User: How does a small helical protein grip a surface where greasy side chains sit among charges and loops? The target is a phage-type transcriptional regulator, possibly just one domain of it, and the binder is a 92-residue minibinder.

Target sequence: MDARKKWIPFLGVQVKQRLIELNMTQRELAKKIGVNENYLSAILNGRRTGKKYKSSIYQLLNIEYSEDD

Starting binder: SEAERGIRQAELYVRVATRTFELLVERKKGGPSPRAEELIREIEGNLKELRELAAEFKRLAKRDPEKGREILEKVRELKNIIAYRLELLDKQ

Computed backbone of the complex, before any changes:
Amino acid sequence: MDARKKWIPFLGVQVKQRLIELNMTQRELAKKIGVNENYLSAILNGRRTGKKYKSSIYQLLNIEYSEDD
Amino acid sequence: SEAERGIRQAELYVRVATRTFELLVERKKGGPSPRAEELIREIEGNLKELRELAAEFKRLAKRDPEKGREILEKVRELKNIIAYRLELLDKQ
Repeated sequence: MDARKKWIPFLGVQVKQRLIELNMTQRELAKKIGVNENYLSAILNGRRTGKKYKSSIYQLLNIEYSEDD
Repeated sequence: SEAERGIRQAELYVRVATRTFELLVERKKGGPSPRAEELIREIEGNLKELRELAAEFKRLAKRDPEKGREILEKVRELKNIIAYRLELLDKQ
């Protein structure tokens, strides 16, 4: 009903902030970790878990691990 | 401990959301659209509430764990709302 309450995992928030800070696009990140851009988008928005790629994302972007909801 | 982890998580949410918001507002200086102005006001209110919830959780997390868990759930729900609105603002 209220689109403003759409769930997004904390990893998605962390990545978006780091991309802004690094002036890096989501497309560039997808290339660096070796995935399709749409698949990365799905991970960041919580549509896919992306377990295989999470450590690469944390390491590449140097972001702090936090267990998500 | 669970309380300490929850406190760190809540504080991290506040830092990340605040930093992202400030970057996006800076990018809109000089003429945000009416929709962007509305989102900025909404996010400001959401961040104020998030800070208040995080502070309340820090006061209560060890002393009253059941109430603390309720507050942390509200923090997590508000994090989702803020994240969504930040995405909308980014697209303005």

Model: It has to cover the nonpolar patches while leaving charged groups either paired or in water. Initially, the binder's first helix lies across the target's F10, V13, Q17 and I20, and binder R19 forms a salt bridge with target E21. Binder Q9 and K79 hydrogen-bond to the target's backbone at E67 and I8, respectively. All structures and binding outcomes here are predicted by computer, not measured.

User: Does the binder mutation D90E outperform the starting design?

Model: No, it is predicted to underperform badly. D90, in the third helix, has no consistent partner on the target here, yet adding one methylene leaves no reliable binding pose. The contacts don't explain this.

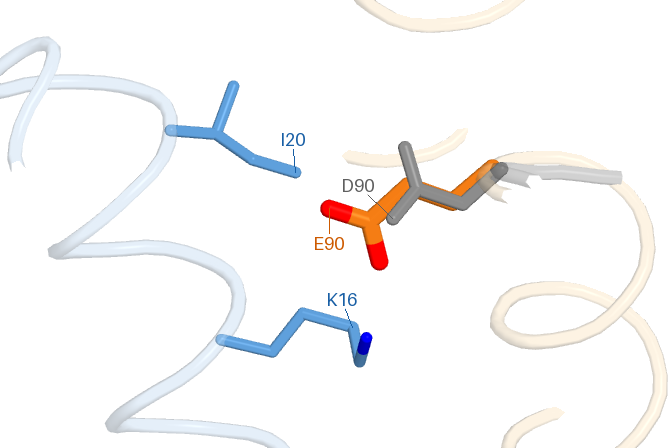
D90E laid onto the earlier design's pose near target K16 and I20, with the old side chain gray, the new one orange and target residues blue. Throughout, dashed lines are the polar contacts of just the one model drawn; the text goes by what most predictions agree on, which may be fewer bonds.

User: Is E42D an upgrade?

Model: No, a predicted downgrade. E42, in the second helix, makes no lasting target contact, and the variant cannot be placed with confidence. Aspartate favors helices less than glutamate does, so the cost may lie within the binder.

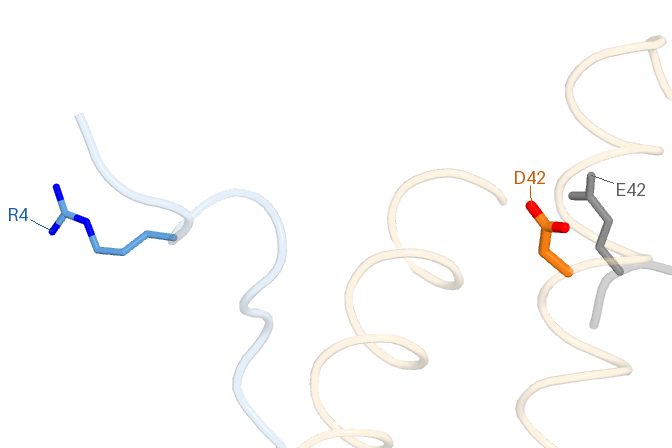
E42D, shown with target R4.

User: How would E87D change engagement with the target?

Model: It greatly strengthens predicted engagement and becomes the current lead. E87, in the third helix, only grazes target K16, whereas D87 forms a salt bridge with it and rests against target I8. The pose also shifts: binder L12 moves from target F10 to E64, binder V16 trades target Q17 for Q14, and binder T20 meets target V13. The gain may owe as much to this reseating as to the bridge.

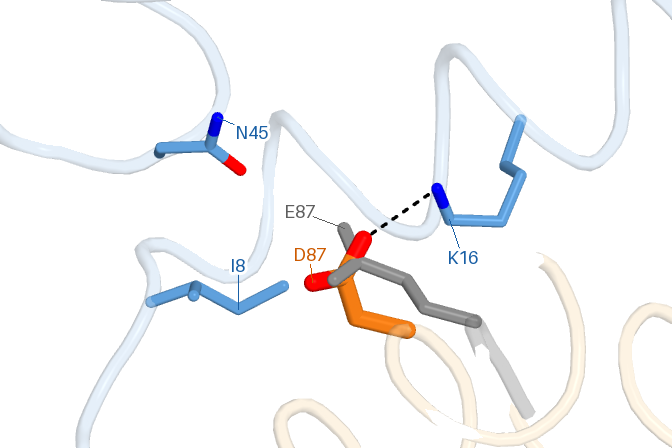
E87D, shown with target I8, K16 and N45.

User: Where does D64N belong: stronger binder, weaker binder or no change?

Model: Stronger, by prediction, so it joins E87D in the current lead. Neither side chain at this binder loop position holds on to the target. Elsewhere, binder Y84 gains contact with target W7, but how removing the loop's charge would cause that is unclear.

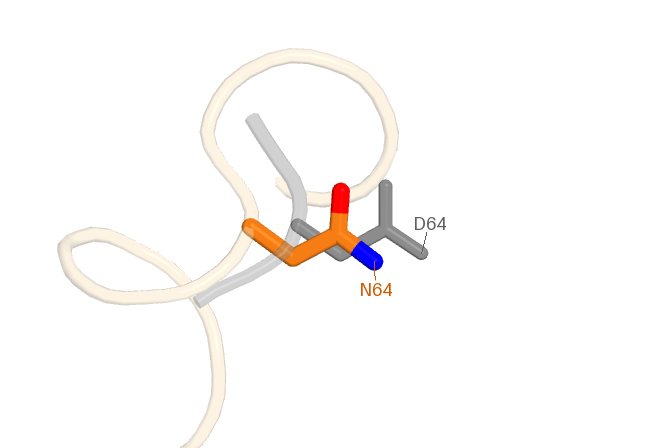
D64N, with no target residue close enough to draw.

User: Would D87T count as affinity-maturing?

Model: No, predicted affinity stays flat, and D87 remains. Threonine gives up the bridge to target K16 and only brushes target I8. Binder Y84 leaves target W7, while binder N80 gains a hydrogen bond to it. The bridge appears dispensable, perhaps because other contacts compensate.

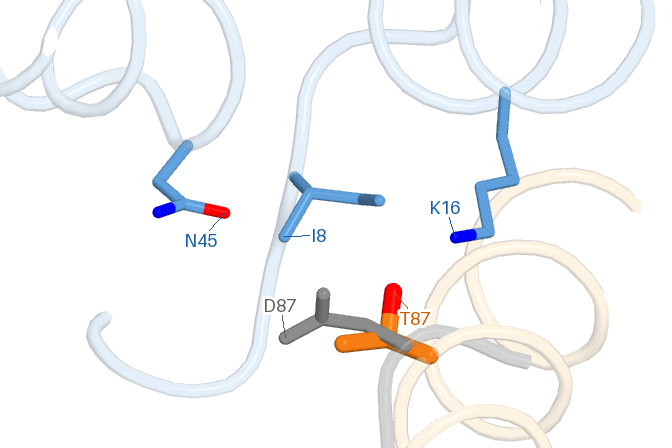
D87T, shown with target I8, K16 and N45.

User: Does A83M outperform the current lead?

Model: No, they are predicted to perform alike. In the third helix, alanine just reaches target I8 and V13, while methionine presses against F10 and V13. Binder L12 also gains target F10, but binder K79 loses it and binder V16 loses target V13. The extra bulk seems merely to redistribute the packing.

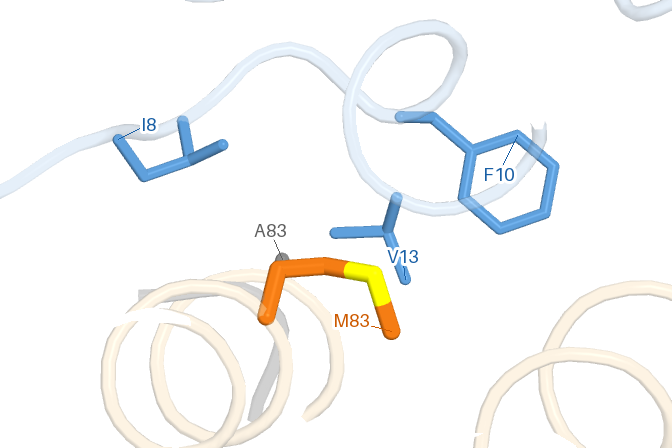
A83M, shown with target I8, F10 and V13.

User: Is D87Y an upgrade?

Model: Yes, a predicted upgrade, and the current lead now carries D64N+E87Y relative to the start. Tyrosine keeps the contact with target I8 but drops those with K16, and binder R27 now sits near that like-charged lysine. A broad ring against isoleucine plausibly repays the lost salt bridge better than threonine's light touch does.

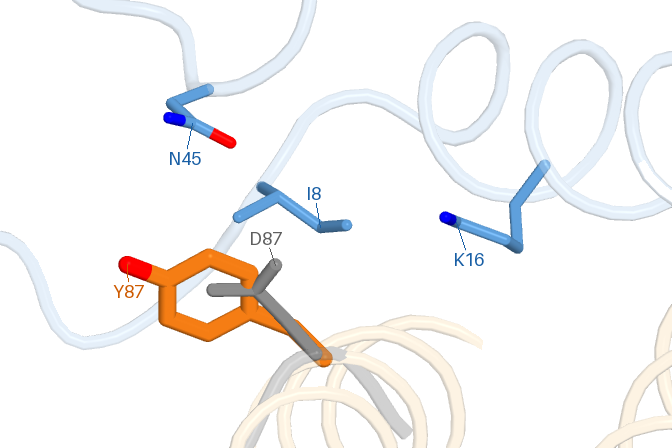
D87Y, shown with target I8, K16 and N45.

User: What would K79N do to engagement?

Model: It sharply weakens predicted engagement. In the current lead, this third-helix lysine lays its hydrocarbon stem against target F10 and pairs its charge with target D68. The variant has no dependable pose, probably because short, neutral asparagine is poorly suited to either job.

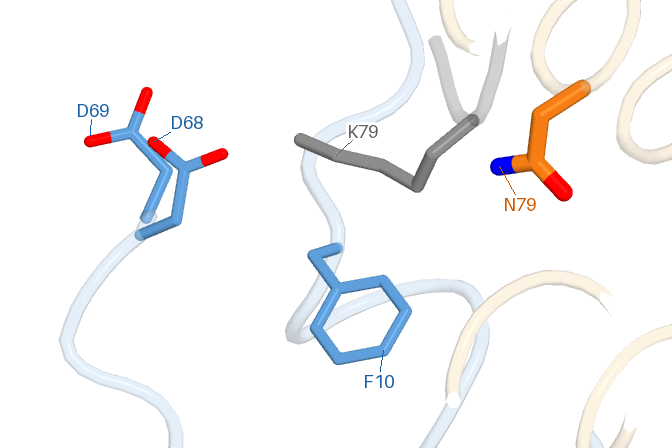
K79N, shown with target F10, D68 and D69.

User: Is V16P stronger, weaker or unchanged?

Model: Weaker, as modelled. Binder V16, in the first helix, nestles among target F10, V13 and Q14, and proline loses V13. Binder A17 and T20 gain contacts, but the salt bridges from binder R15 and K79 to target E64 and D68 disappear. Proline lacks a backbone NH and may distort the helix.

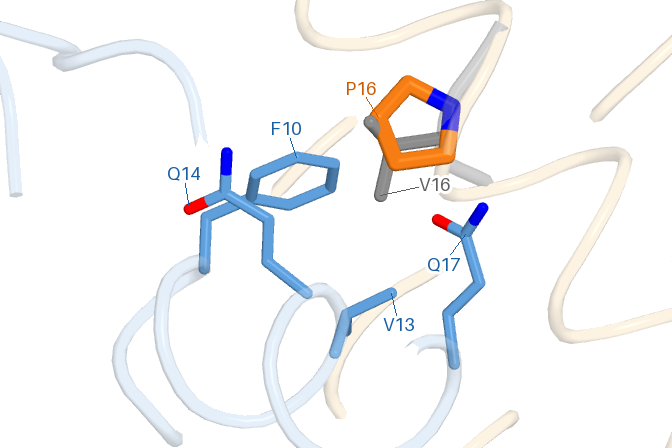
V16P, shown with target F10, V13, Q14 and Q17.

User: Would V16T mature affinity?

Model: No, computed affinity holds level, so valine stays. Threonine has nearly the same branched shape and keeps target F10, V13 and Q14. That suggests shape matters more here than being wholly nonpolar.

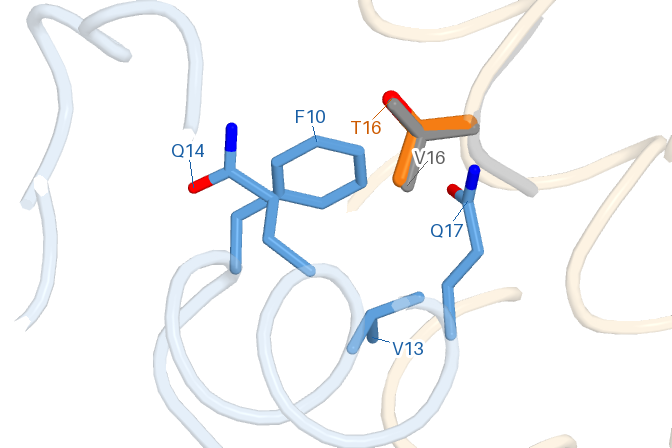
V16T, shown with target F10, V13, Q14 and Q17.

User: Does V16L beat the current lead?

Model: No, it falls far behind in the prediction. Valine's fit against target F10, V13 and Q14 gives way to an uncertain pose. Since threonine is tolerated, the likely problem is that longer, differently branched leucine overfills the space.

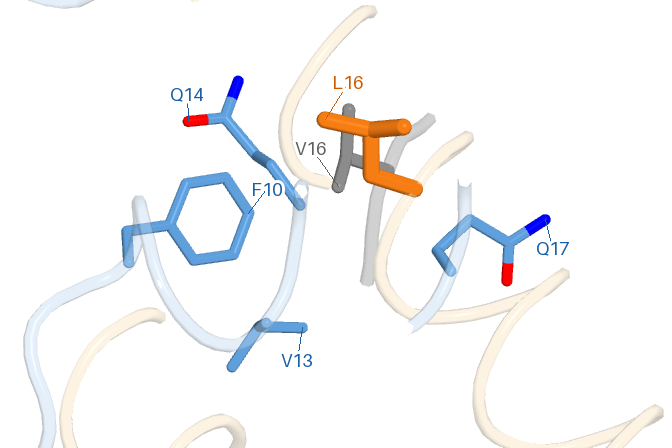
V16L, shown with target F10, V13, Q14 and Q17.

User: Is L24R an upgrade?

Model: No, a steep predicted downgrade, with no convincing pose. Binder L24, in the first helix, only skims target K16 and I20. Arginine would add bulk and positive charge where target K16 and binder R27 already lie close, so repulsion or crowding is plausible.

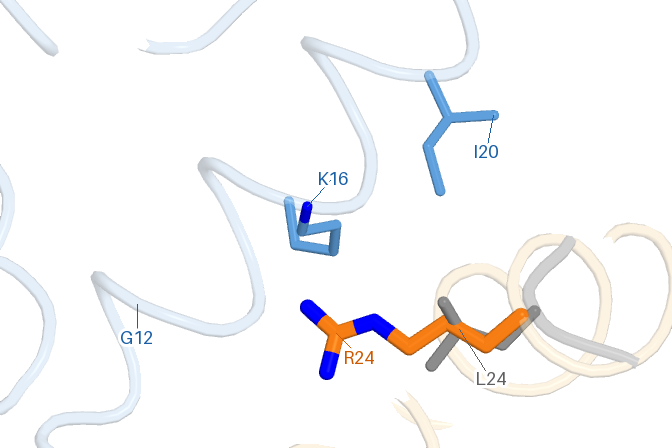
L24R laid onto the earlier design's pose, with target G12, K16 and I20.

User: How would Y13Q affect engagement?

Model: It leaves predicted engagement about the same and is not kept. Like tyrosine, glutamine at this first-helix position lies against target F10. It adds a hydrogen bond to target S66, and binder Q9 gains contact with target E67. The ring seems optional, though these additions may be offsetting its loss.

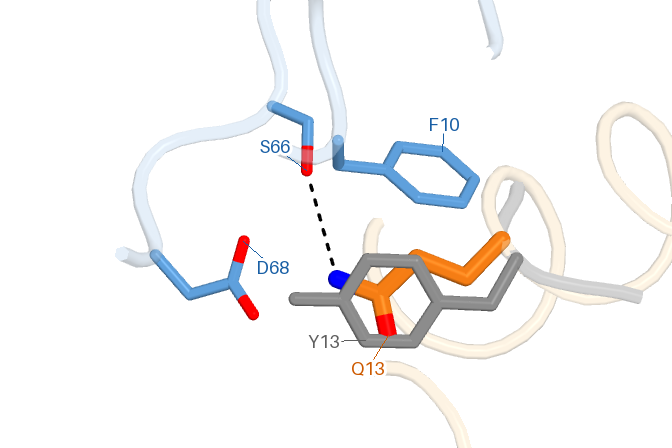
Y13Q, shown with target F10, S66 and D68.

User: Which bin takes R27N: stronger, weaker or no change?

Model: No change is predicted. Binder R27, in the first helix, leans on target I20 but puts its charge near target K16. Asparagine removes the repulsion and most of the packing, and the effects may cancel.

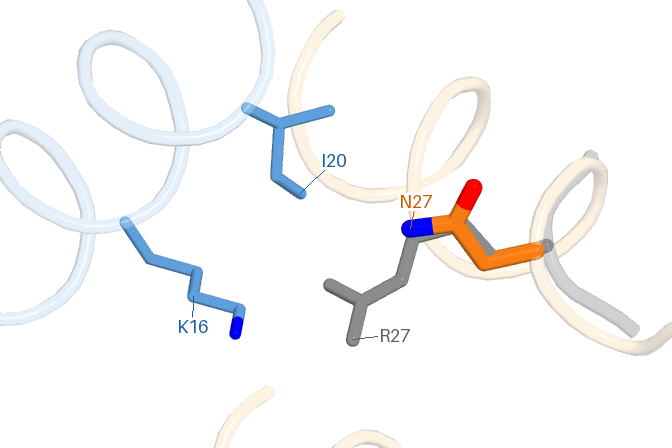
R27N, shown with target K16 and I20.

User: Is L86I an affinity-maturing mutation?

Model: No, modelled affinity is flat. In the third helix, isoleucine meets target V13 more fully than leucine does, and binder T20 picks up target K16 and Q17. Either nonpolar side chain appears adequate, and leucine stays.

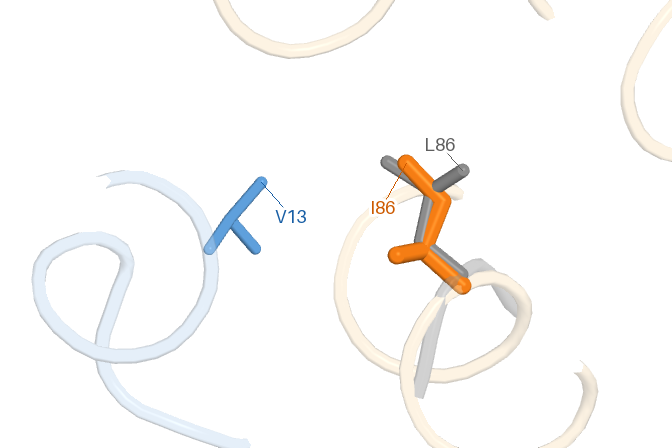
L86I, shown with target V13.

User: Does L12S do better than the current lead?

Model: No, it is predicted to do far worse. Binder L12, in the first helix, lies against the target's loop at E64 and S66, while serine only grazes target F10. Binder R15 loses its bridge to target E64 and binder K79 leaves target F10, although binder T20 and A83 gain contacts. Leucine's bulk probably braces the loop.

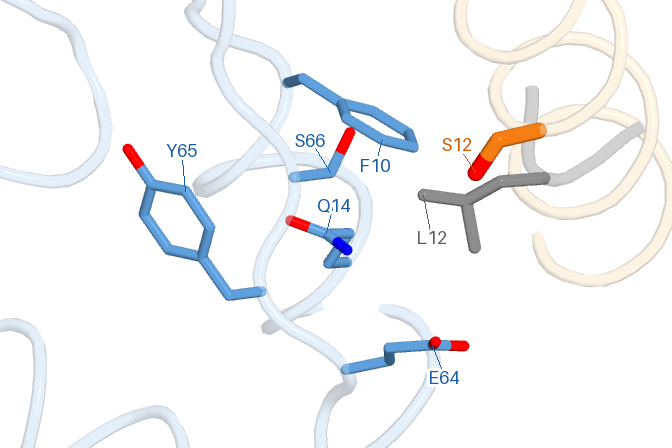
L12S, shown with target F10, Q14, E64, Y65 and S66.

User: Is L86E an upgrade?

Model: No, a large predicted downgrade. Leucine's light contact with target V13 vanishes. Binder L12 swaps target S66 for F10, binder T20 loses target V13, and binder L23 loses target Q17. Given that isoleucine is tolerated, a charge likely unsettles a nonpolar spot that supports the neighboring contacts.

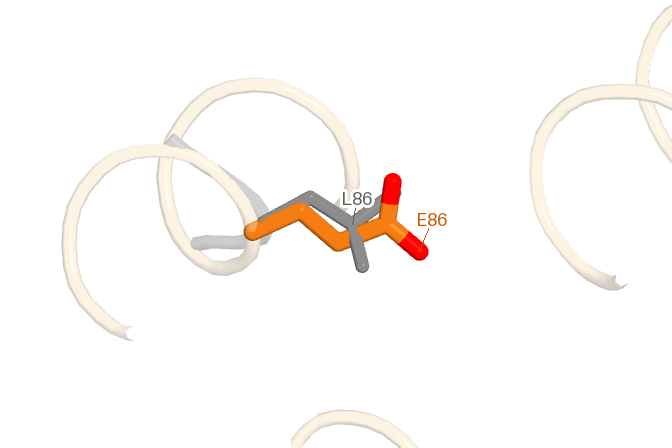
L86E, with the old binder laid onto the new pose and no target residue close enough to draw.

User: How would E73R alter engagement?

Model: Predicted engagement is essentially unchanged, so E73 stays. Neither residue at this third-helix position makes lasting contact with the target, and the reversed charge presumably faces water.

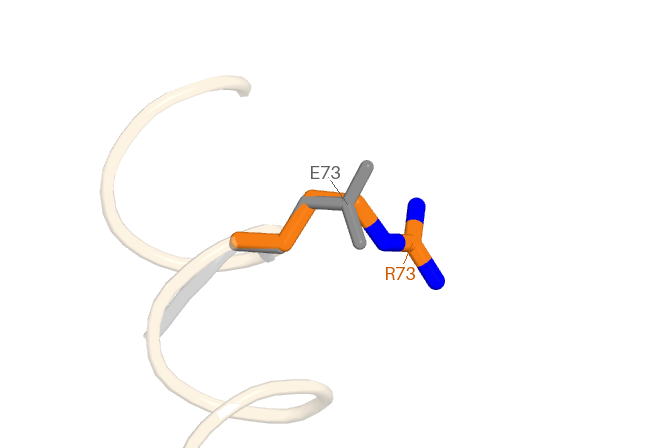
E73R, with no target residue close enough to draw.

User: Does D90W sort as stronger, weaker or no change?

Model: Much weaker, by prediction. In the current lead, unlike the start, binder D90 lies against target K16 and forms a salt bridge with it. Tryptophan keeps the touch but cannot pair with the charge, while binder V16 loses target V13 and binder Y84 loses target W7. Together with D90E, this hints that both short reach and charge matter, although glutamate was tried in the earlier pose.

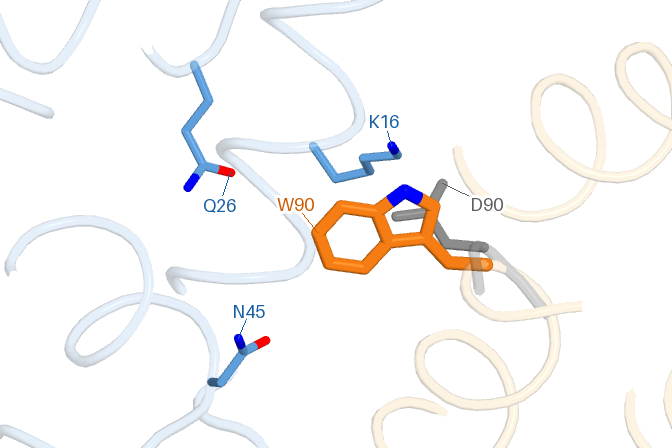
D90W, shown with target K16, Q26 and N45.

User: Which design is best overall?

Model: The one carrying D64N+E87Y, reached by way of D87. It is predicted to bind far better than the start, with a confidently modelled interface.

Final binder: SEAERGIRQAELYVRVATRTFELLVERKKGGPSPRAEELIREIEGNLKELRELAAEFKRLAKRNPEKGREILEKVRELKNIIAYRLYLLDKQ

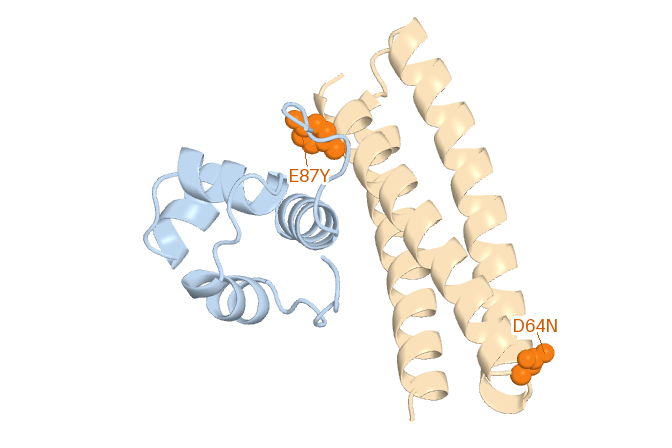
The whole final complex, with the target pale blue, the binder pale orange and the side chains that differ from the start as orange spheres.

User: So what does this target want from a binder?

Model: The predictions favor nonpolar packing bordered by charge pairs. At the center, target F10, V13 and Q14 suit a compact, branched residue at binder position 16, valine or threonine. Binder position 13 can meet F10 with tyrosine or glutamine, and position 86 takes leucine or isoleucine beside target V13.

The target's acidic loop favors leucine's bulk at binder position 12, beside the bridge from binder R15 to target E64, and a long, positive lysine at 79 that reaches target F10 and D68. Target I8 does best with tyrosine at binder position 87, among the residues tried, and target K16 favors aspartate at 90. Neutral asparagine is preferred to aspartate at binder position 64, for unclear reasons. Binder R19, T20, L23 and Y84 also contribute contacts, but their preferences are untested.

The predictions argue against proline or leucine at binder position 16, small polar replacements at 12 or 79, arginine at 24, glutamate at 86, and larger side chains at 90. Even away from the interface, as E42D suggests, a conservative swap is not automatically safe.